# Nanobody variants against a Nocardioides response regulator

The target was a response regulator transcription factor from Nocardioides sp.

Target sequence: MRETSHRDRDWGLSPRELEVLQMIGHGLSNVEICLRLHLSMNTIKTHIRTAYRRIGVNTRAKAVIWAYRNGLVEENAEWVEEASPDVGDTPTRNEA

Starting nanobody, numbered sequentially rather than by an antibody scheme: QVQLVESGGGLVQPRGSLRLSCAASGFVSGIIDMSWYRQAPGKEREMVSTITKLTGSTNYSDSVKGRFTISRDNAKNTVYLHMNSLKPEDTAVYYCNAFMAKSSPWGQGTQVTVSS

Predicted starting complex, target first:
Amino acid sequence: MRETSHRDRDWGLSPRELEVLQMIGHGLSNVEICLRLHLSMNTIKTHIRTAYRRIGVNTRAKAVIWAYRNGLVEENAEWVEEASPDVGDTPTRNEA
Amino acid sequence: QVQLVESGGGLVQPRGSLRLSCAASGFVSGIIDMSWYRQAPGKEREMVSTITKLTGSTNYSDSVKGRFTISRDNAKNTVYLHMNSLKPEDTAVYYCNAFMAKSSPWGQGTQVTVSS
């Protein structure tokens, strides 16, 4: 199943579970995920439940952290203290 | 920013085939999925097909299942829509969309006309 990068371990996740975790990591709600994947709310909730069990988390916040740490979210926080490129908003980034 | 350029539209007879292309350029690493939408005159834009960047999973609207195939060439940052068994009701402007966390840019569209 894993044909691209060896950086990430095989967690036993289905392609749908990976996609859902990626979208959770990007901050999408369940409704937004349904719209993007064109799947029902019941289907999305099932994928979330099985994905959480596979990766060992029980909250959405922990799932977001997991997705970020495992490379599913490629956008880094734009506001790391050492190099803030703009002046307005405080980034949510924890670490690079 | 990501720019999207569609191509491959044209006039085609019923039961004919076309291949649409959507080439992405710019900061393509942020793309989560790429989609084809279409809009006929006087109608709402509707989803046709989607392919995810991470796993290549595809989805299709019911109206095109079995007739259209979405595919990608990651080396060229290009997605394709292979359209077979075309019908007059497939006549529309076809748009490419890239979903990104902070934006969802659209291409300018390519016209597909299926003669009746």
């Amino acid at each position: 199943m894993r044909e691209t990068s060896h950086r990430d371990r095989d967690w036993g996740l289905s392609p749908r579970e990976l996609e859902v975790l990626q979208m959770i990591g990007h901050g999408l709600s369940n409704v937004e995920i349904c719209l993007r994947l064109h799947l029902s709310m019941n289907t999305i909730k099932t994928h979330i439940r099985t994905a959480y069990r596979r990766i060992g988390v029980n909250t959405r916040a922990k799932a977001v952290i997991w997705a970020y740490r495992n490379g599913l979210v490629e956008e880094n926080a734009e506001w790391v203290e050492e190099a803030s490129p703009d002046v307005g908003d405080t980034p949510t980034r924890n670490e690079a | 920013q990501v720019q999207l350029v569609e191509s491959g539209g044209g006039l085609v007879q019923p039961r004919g085939s076309l291949r649409l292309s959507c080439a992405a350029s710019g900061f393509v690493s942020g793309i989560i999925d790429m989609s084809w939408y279409r809009q006929a005159p006087g109608k709402e834009r509707e989803m046709v097909s989607t392919i995810t960047k991470l796993t290549g999973s595809t989805n299709y609207s019911d109206s095109v299942k079995g007739r259209f195939t979405i595919s990608r060439d990651n080396a060229k940052n290009t997605v394709y829509l292979h359209m077979n068994s075309l019908k007059p009701e497939d006549t529309a402007v076809y748009y490419c969309n890239a979903f990104m966390a902070k934006s969802s840019p659209w291409g300018q569209g390519t016209q597909v006309t299926v003669s009746s």

All structures and binding outcomes described here were computed, and none was measured.

## Tyrosine in place of Asp33, lysine in place of Thr52

This variant underperformed its parent, the starting design, in silico. The binder's Asp33, in CDR1, had formed a salt bridge with target Arg36, while Thr52, in CDR2, had rested against target Glu19 and hydrogen-bonded to it. The variant could not be placed reliably, so lost charge pairing and crowding by larger side chains were only possible explanations.

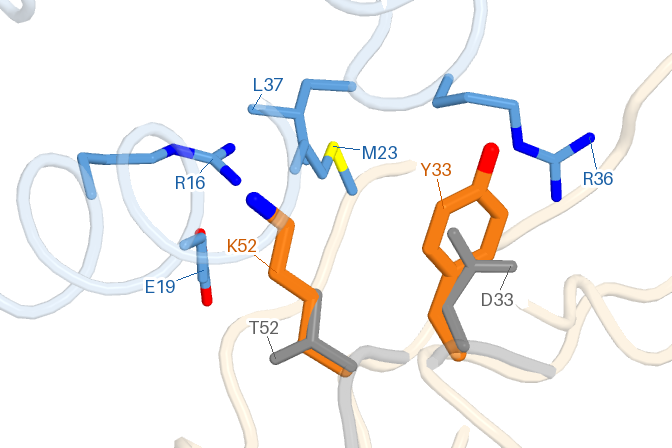
Tyrosine in place of Asp33 and lysine in place of Thr52 near target Glu19 and Arg36, with old side chains gray, new ones orange and target residues blue. These views use one predicted model apiece and draw its polar contacts as dashes; a bond that most other predictions lack is treated as absent in the text.

## Glycine in place of Thr52, isoleucine in place of Phe99

Predicted affinity was lower than the parent's. Glycine removed the side chain that had met target Glu19, and isoleucine replaced a CDR3 ring that had lain against target Leu28 and Arg36. Either could have left a gap, but no dependable complex emerged to show it.

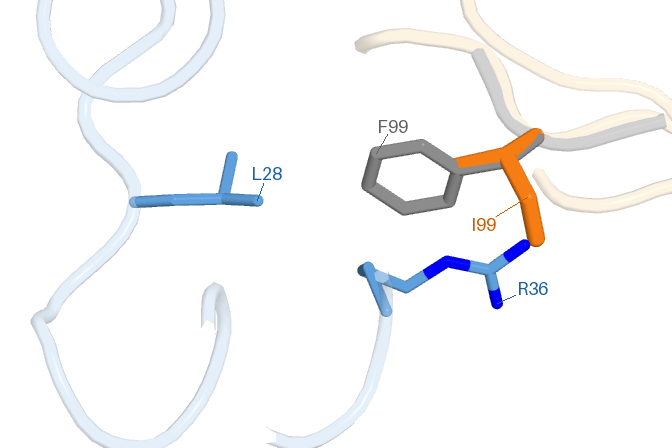
Isoleucine in place of Phe99, beside target Leu28 and Arg36.

## Threonine in place of Val28, arginine in place of Ser57

The pair came out behind in the prediction. The binder's Val28, in CDR1, had made no consistent target contact, whereas Ser57, in CDR2, had hydrogen-bonded to target Glu19. That made arginine the likelier cause, although the variant's placement was uncertain.

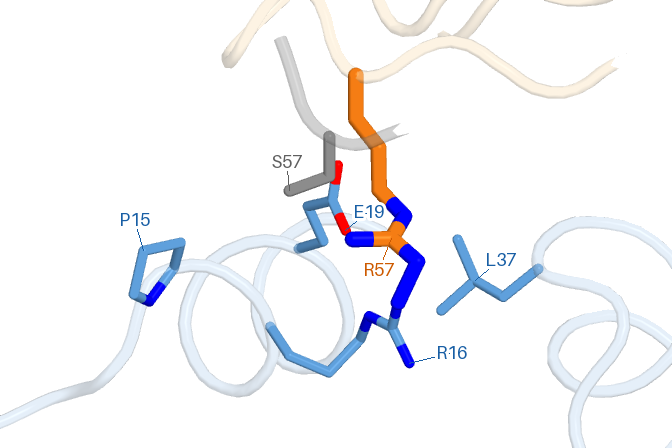
Arginine in place of Ser57, near target Pro15, Arg16 and Glu19.

## Leucine in place of Phe99, aspartate in place of Lys102

These CDR3 changes left predicted affinity about level, and the parent was retained. The binder's Phe99 had contacted target Leu28 and Arg36, and its Lys102 had formed a salt bridge with target Glu75. Tolerance of a charge reversal suggested that this bridge mattered little, but the new contacts could not be established.

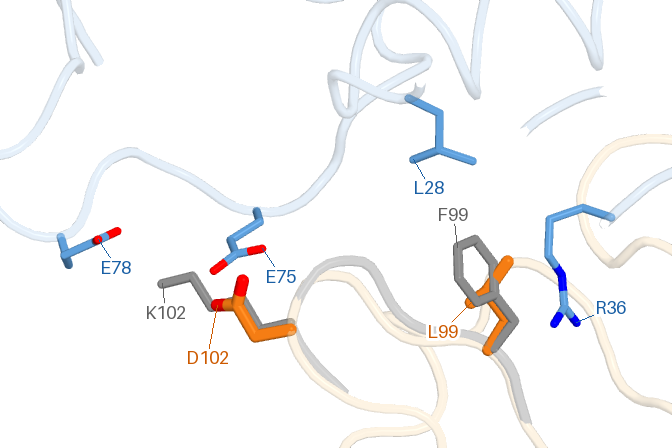
Leucine in place of Phe99 and aspartate in place of Lys102, with target Leu28, Arg36 and Glu75.

## Glutamate in place of Ser35

This single change was predicted to bind worse. The binder's Ser35, in CDR1, had only grazed target Arg36. Glutamate could in principle pair with arginine, but no reliable arrangement was found. It may have been too long for the space, or too close to the binder's own acidic Asp33.

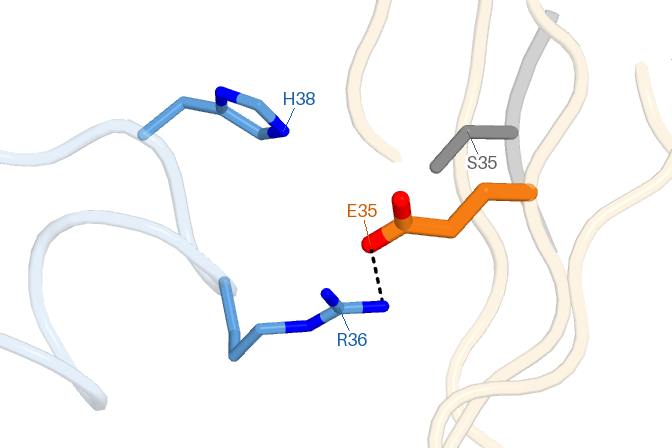
Glutamate in place of Ser35, near target Arg36 and His38.

## Alanine in place of Ser57, leucine in place of Asn97

The variant roughly matched the parent in silico and was not carried forward. Alanine gave up the hydrogen bond to target Glu19, and leucine in CDR3 brushed target Arg36 as lightly as asparagine had. Meanwhile, binder Ser35 gained a hydrogen bond to that arginine. The bond from Ser57 therefore seemed dispensable, or at least replaceable.

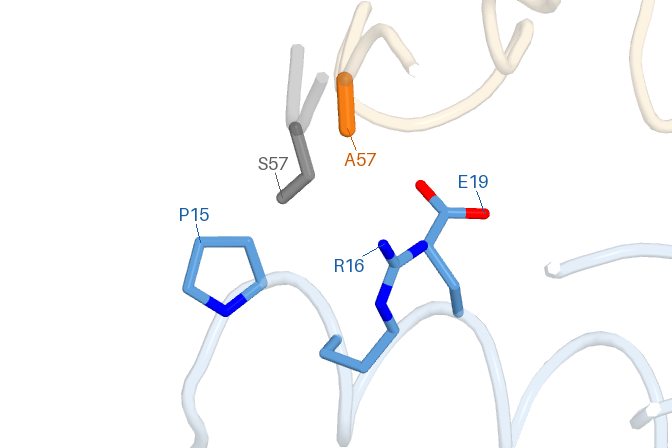
Alanine in place of Ser57, with target Pro15, Arg16 and Glu19.

## Arginine in place of Ser57

On its own, this change lowered predicted affinity. It removed the hydroxyl that had bonded to target Glu19, and the resulting complex was too uncertain to interpret. Since the alanine-containing variant had held level, arginine's bulk or charge, possibly near target Arg16, was a more plausible problem than the missing bond.

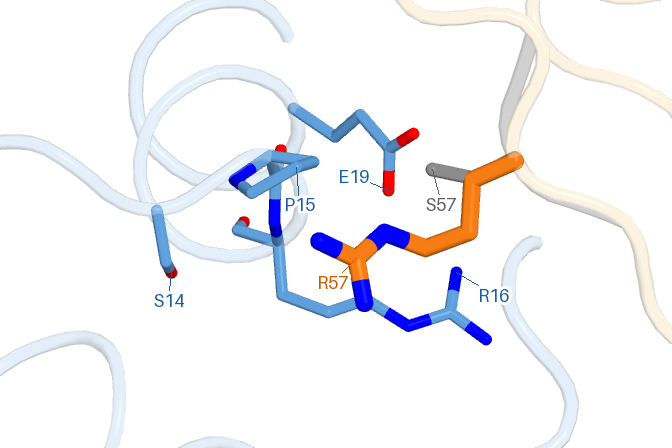
Arginine in place of Ser57, overlaid near target Ser14, Pro15, Arg16 and Glu19.

## Leucine in place of Ile32, proline in place of Ser57

Together these underperformed the parent in silico. The binder's Ile32, in CDR1, had nestled against target Met23 and His26, and its Ser57 had bonded to target Glu19. Leucine branches differently and proline restricts the backbone, so either could have disturbed the fit. The prediction settled on no clear binding geometry.

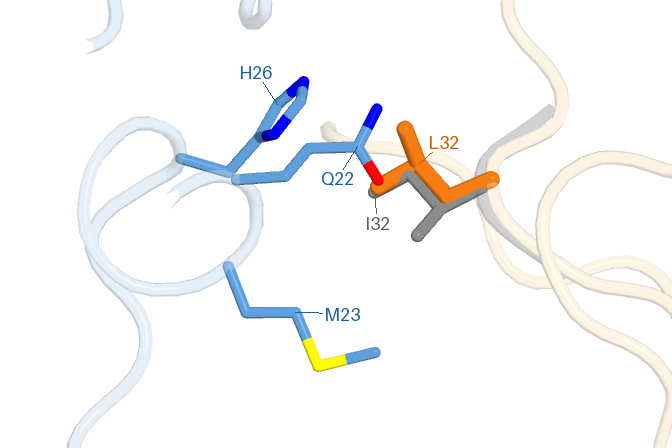
Leucine in place of Ile32, beside target Gln22, Met23 and His26.

## Asparagine in place of Ile32

Asparagine came out behind in the prediction. It put a polar amide where a hydrocarbon side chain had met target Met23 and His26. Although its own contacts remained unresolved, the result suggested that this patch preferred a nonpolar partner.

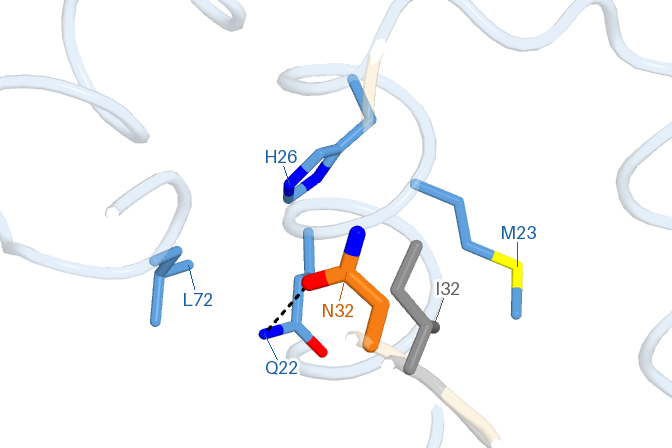
Asparagine in place of Ile32, near target Gln22, Met23, His26 and Leu72.

## Tyrosine in place of Asn59

Predicted affinity was far higher, and this variant became the parent. The binder's Asn59, in CDR2, had hydrogen-bonded to the backbone of target Leu37 and His38. Tyrosine traded those bonds for packing against His38. A broad aromatic ring can bury more surface against histidine than a small amide can, which may have outweighed the lost bonds.

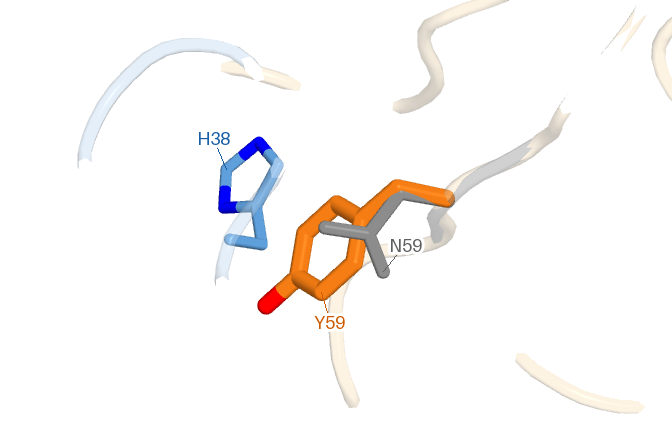
Tyrosine in place of Asn59, beside target His38.

## Glutamate in place of Thr52

This variant fell far behind the new parent in the prediction. The binder's Thr52 had both touched and hydrogen-bonded to target Glu19. No trustworthy complex was obtained, but repulsion between two neighboring carboxylates was a likely reason for the loss.

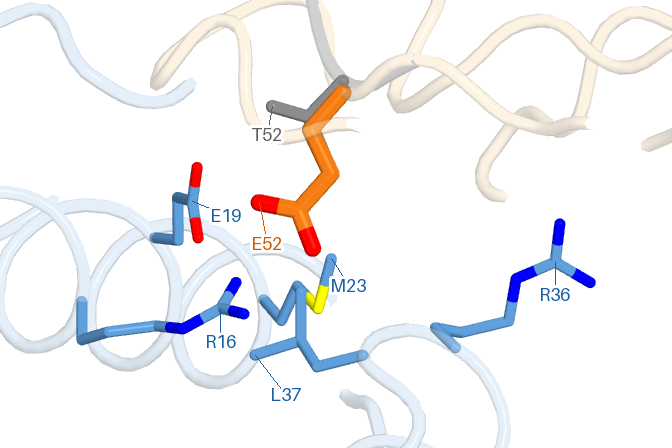
Glutamate in place of Thr52, among target Glu19, Met23, Arg36 and Leu37.

## Glutamate in place of Asp33, lysine in place of Phe99

The combination was predicted to bind far worse. Both original binder residues had engaged target Arg36, Asp33 through a salt bridge and Phe99 through packing that extended to target Leu28. Glutamate kept the charge but lengthened its reach, while lysine brought a positive charge toward the arginine. With no secure placement, neither could be singled out.

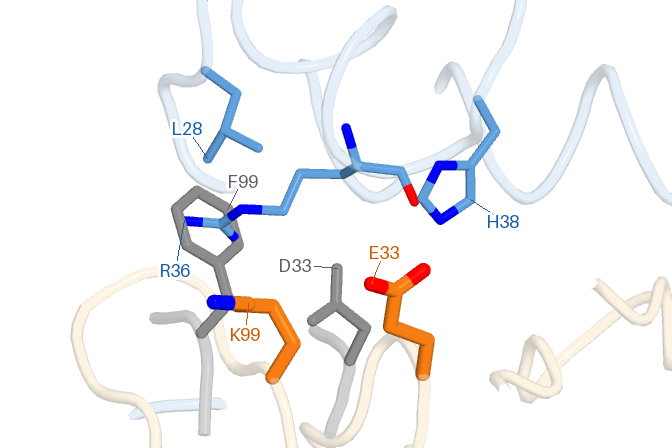
Glutamate in place of Asp33 and lysine in place of Phe99, near target Leu28, Arg36 and His38.

## Glycine in place of Ser35, isoleucine in place of Thr52

This pair outperformed the parent in silico, and both changes were carried forward. Glycine lost serine's faint contact with target Arg36. Isoleucine gave up the hydrogen bond to target Glu19 but still lay against it and also reached target Leu37, as did binder Tyr59. Better nonpolar packing around that leucine probably helped, although glycine's share was not isolated.

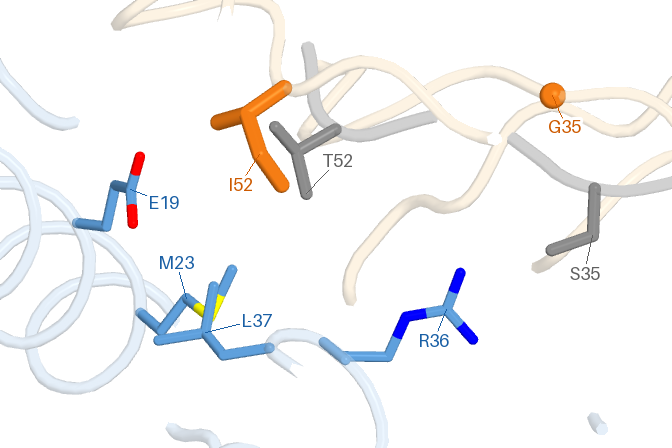
Glycine in place of Ser35 and isoleucine in place of Thr52, with target Glu19, Arg36 and Leu37.

## Glycine in place of Ser29, isoleucine in place of Lys53

The variant came out ahead in the prediction and became the parent. In CDR1, Ser29 had hydrogen-bonded to target Glu74, whereas glycine bonded backbone to backbone with target Asn76 and Glu78. In CDR2, Lys53 had lacked a stable contact, whereas isoleucine packed against target Trp79.

The binder also shifted. Its Val28 met target Glu78, its Met34 and Asn74 met target Trp79, and its Phe27 left target Asn76. Glycine's flexibility and isoleucine's nonpolar surface may together have accommodated this target loop.

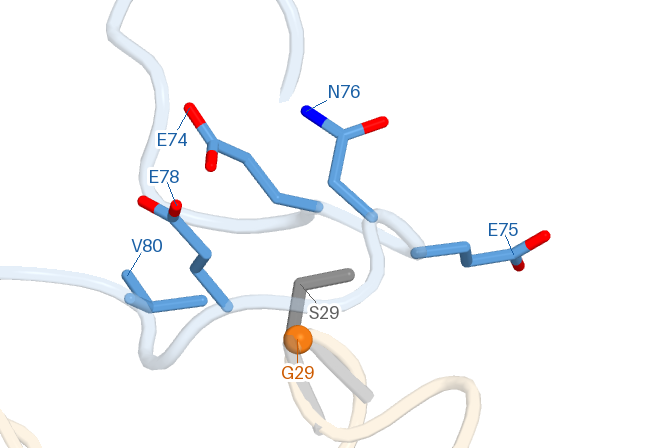
Glycine in place of Ser29, alongside target Glu74, Asn76 and Glu78.

## Glutamate in place of Thr55

Predicted affinity was much lower. The binder's Thr55, in CDR2, had sat against target Pro15 and Glu19 and hydrogen-bonded to the latter. The variant's binding geometry was unresolved, but as at position 52, an acid facing target Glu19 probably introduced repulsion.

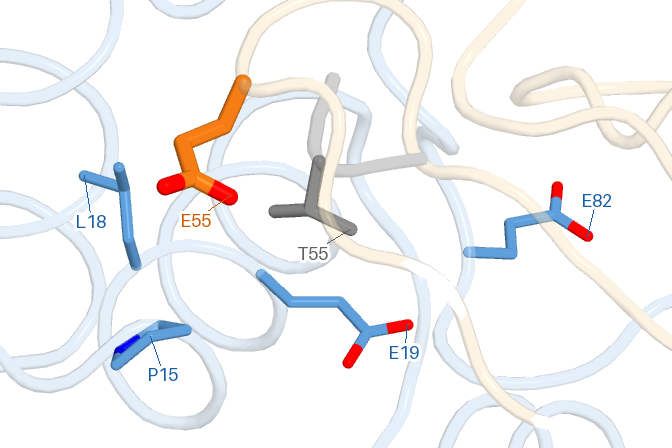
Glutamate in place of Thr55, near target Pro15, Leu18, Glu19 and Glu82.

## Arginine in place of Tyr59

Arginine underperformed tyrosine in silico. It preserved the packing against target His38 and added a hydrogen bond to it. However, the binder moved, separating its Ile52 from target Leu37 and its Asn74 from packing against target Trp79. The extra bond apparently did not repay those losses.

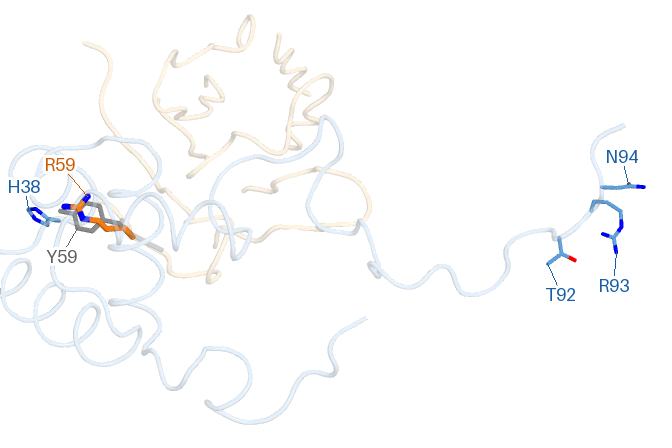
Arginine in place of Tyr59, with target His38, Thr92, Arg93 and Asn94.

## Asparagine in place of Tyr59

With the starting residue restored, the nanobody was predicted to bind worse than the parent. Asparagine touched target His38, as tyrosine had, and hydrogen-bonded to it. In the shifted complex, binder Phe27 reached target Glu74, but binder Val28 left target Glu78, and binder Met34 and Ile53 left target Trp79. The ring may thus have helped hold an orientation that suited distant contacts.

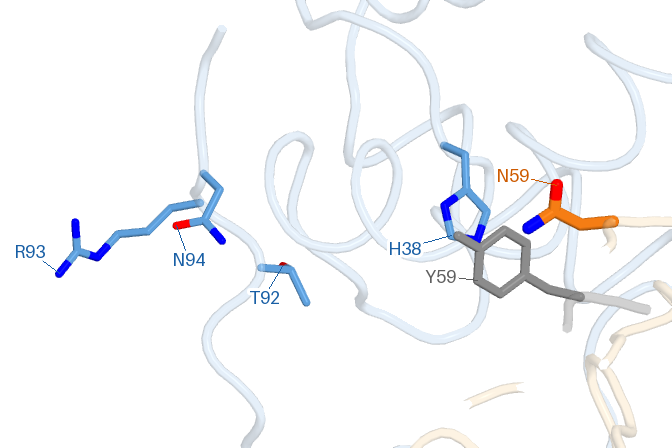
Asparagine in place of Tyr59, with target His38, Thr92, Arg93 and Asn94.

## Serine in place of Asp33, leucine in place of Thr58

These changes came out behind in the prediction. Serine reduced the salt bridge with target Arg36 to a glancing contact, while CDR2 position 58 had no lasting target contact before or after. As the binder repositioned, its Ile32 exchanged target Met23 for Gln22, its Met47 met target His38, and its Thr50 bonded to the backbone of target Arg36. Binder Val28 and Ile52 lost target Glu78 and Leu37, respectively. The missing salt bridge was a plausible cause, though untested alone.

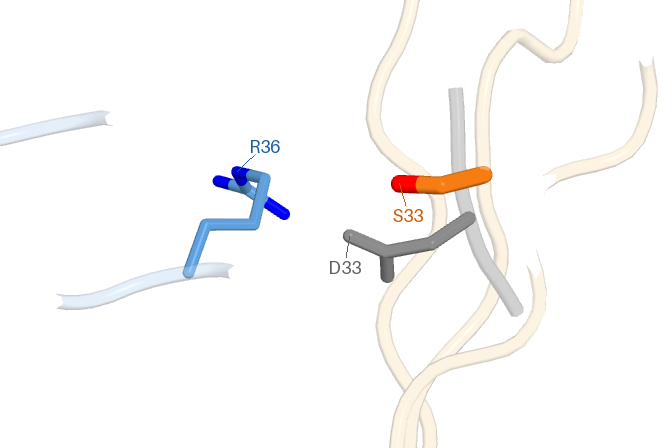
Serine in place of Asp33, beside target Arg36.

## Phenylalanine in place of Leu54, tyrosine in place of Thr58

This CDR2 pair underperformed by a wide margin in silico. The binder's Leu54 had fitted among target Leu18, Gln22, Leu72 and Glu82, and phenylalanine kept all but Glu82. Tyrosine, like threonine, found no steady partner. The binder shifted, and its Thr55 lost target Pro15. The ring at position 54 may have been too bulky, but these modest contact differences did not fully explain so large a drop.

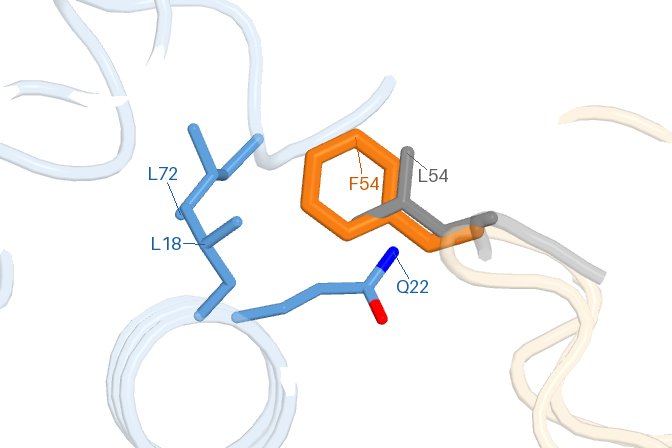
Phenylalanine in place of Leu54, among target Leu18, Gln22 and Leu72.

## The final design and what the predictions favored

The best design carried glycine in place of Ser29 and Ser35, isoleucine in place of Thr52 and Lys53, and tyrosine in place of Asn59. It was predicted to bind far better than the starting nanobody, and its interface was modelled with confidence.

Final sequence: QVQLVESGGGLVQPRGSLRLSCAASGFVGGIIDMGWYRQAPGKEREMVSTIIILTGSTYYSDSVKGRFTISRDNAKNTVYLHMNSLKPEDTAVYYCNAFMAKSSPWGQGTQVTVSS

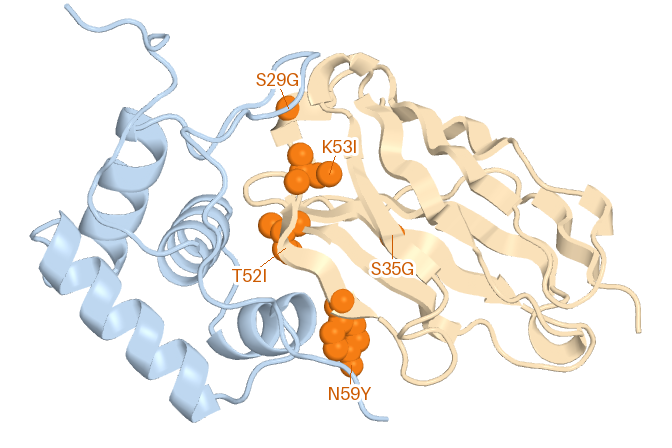
The final complex, with the target pale blue, the binder pale orange and side chains that differ from the start as orange spheres.

The predictions favored a binder with tyrosine at 59 against target His38 and aliphatic side chains along the target's helices: Ile32 on Met23 and His26, Ile52 on Glu19 and Leu37, and Leu54 by Leu18 and Gln22. Around target Arg36, they supported keeping binder Asp33 for the salt bridge, a hydrophobic residue at 99 and a small one at 35. Small, uncharged residues at binder positions 55 and 57 suited target Glu19.

The target loop from Glu74 to Trp79 offered a further anchor. Binder Gly29 and Gly30 bonded to its backbone, while binder Val28, Ile31, Met34, Ile53, Asn74 and Asn77 surrounded the tryptophan. The changes at 29 and 53, like those at 35 and 52, were supported only as a pair.

The clearest things to avoid for predicted affinity were glutamate at binder positions 35, 52 or 55, arginine at 57, asparagine at 32, and arginine or asparagine at 59. Paired changes also cautioned, less directly, against replacing Asp33, enlarging Leu54 or putting lysine at 99.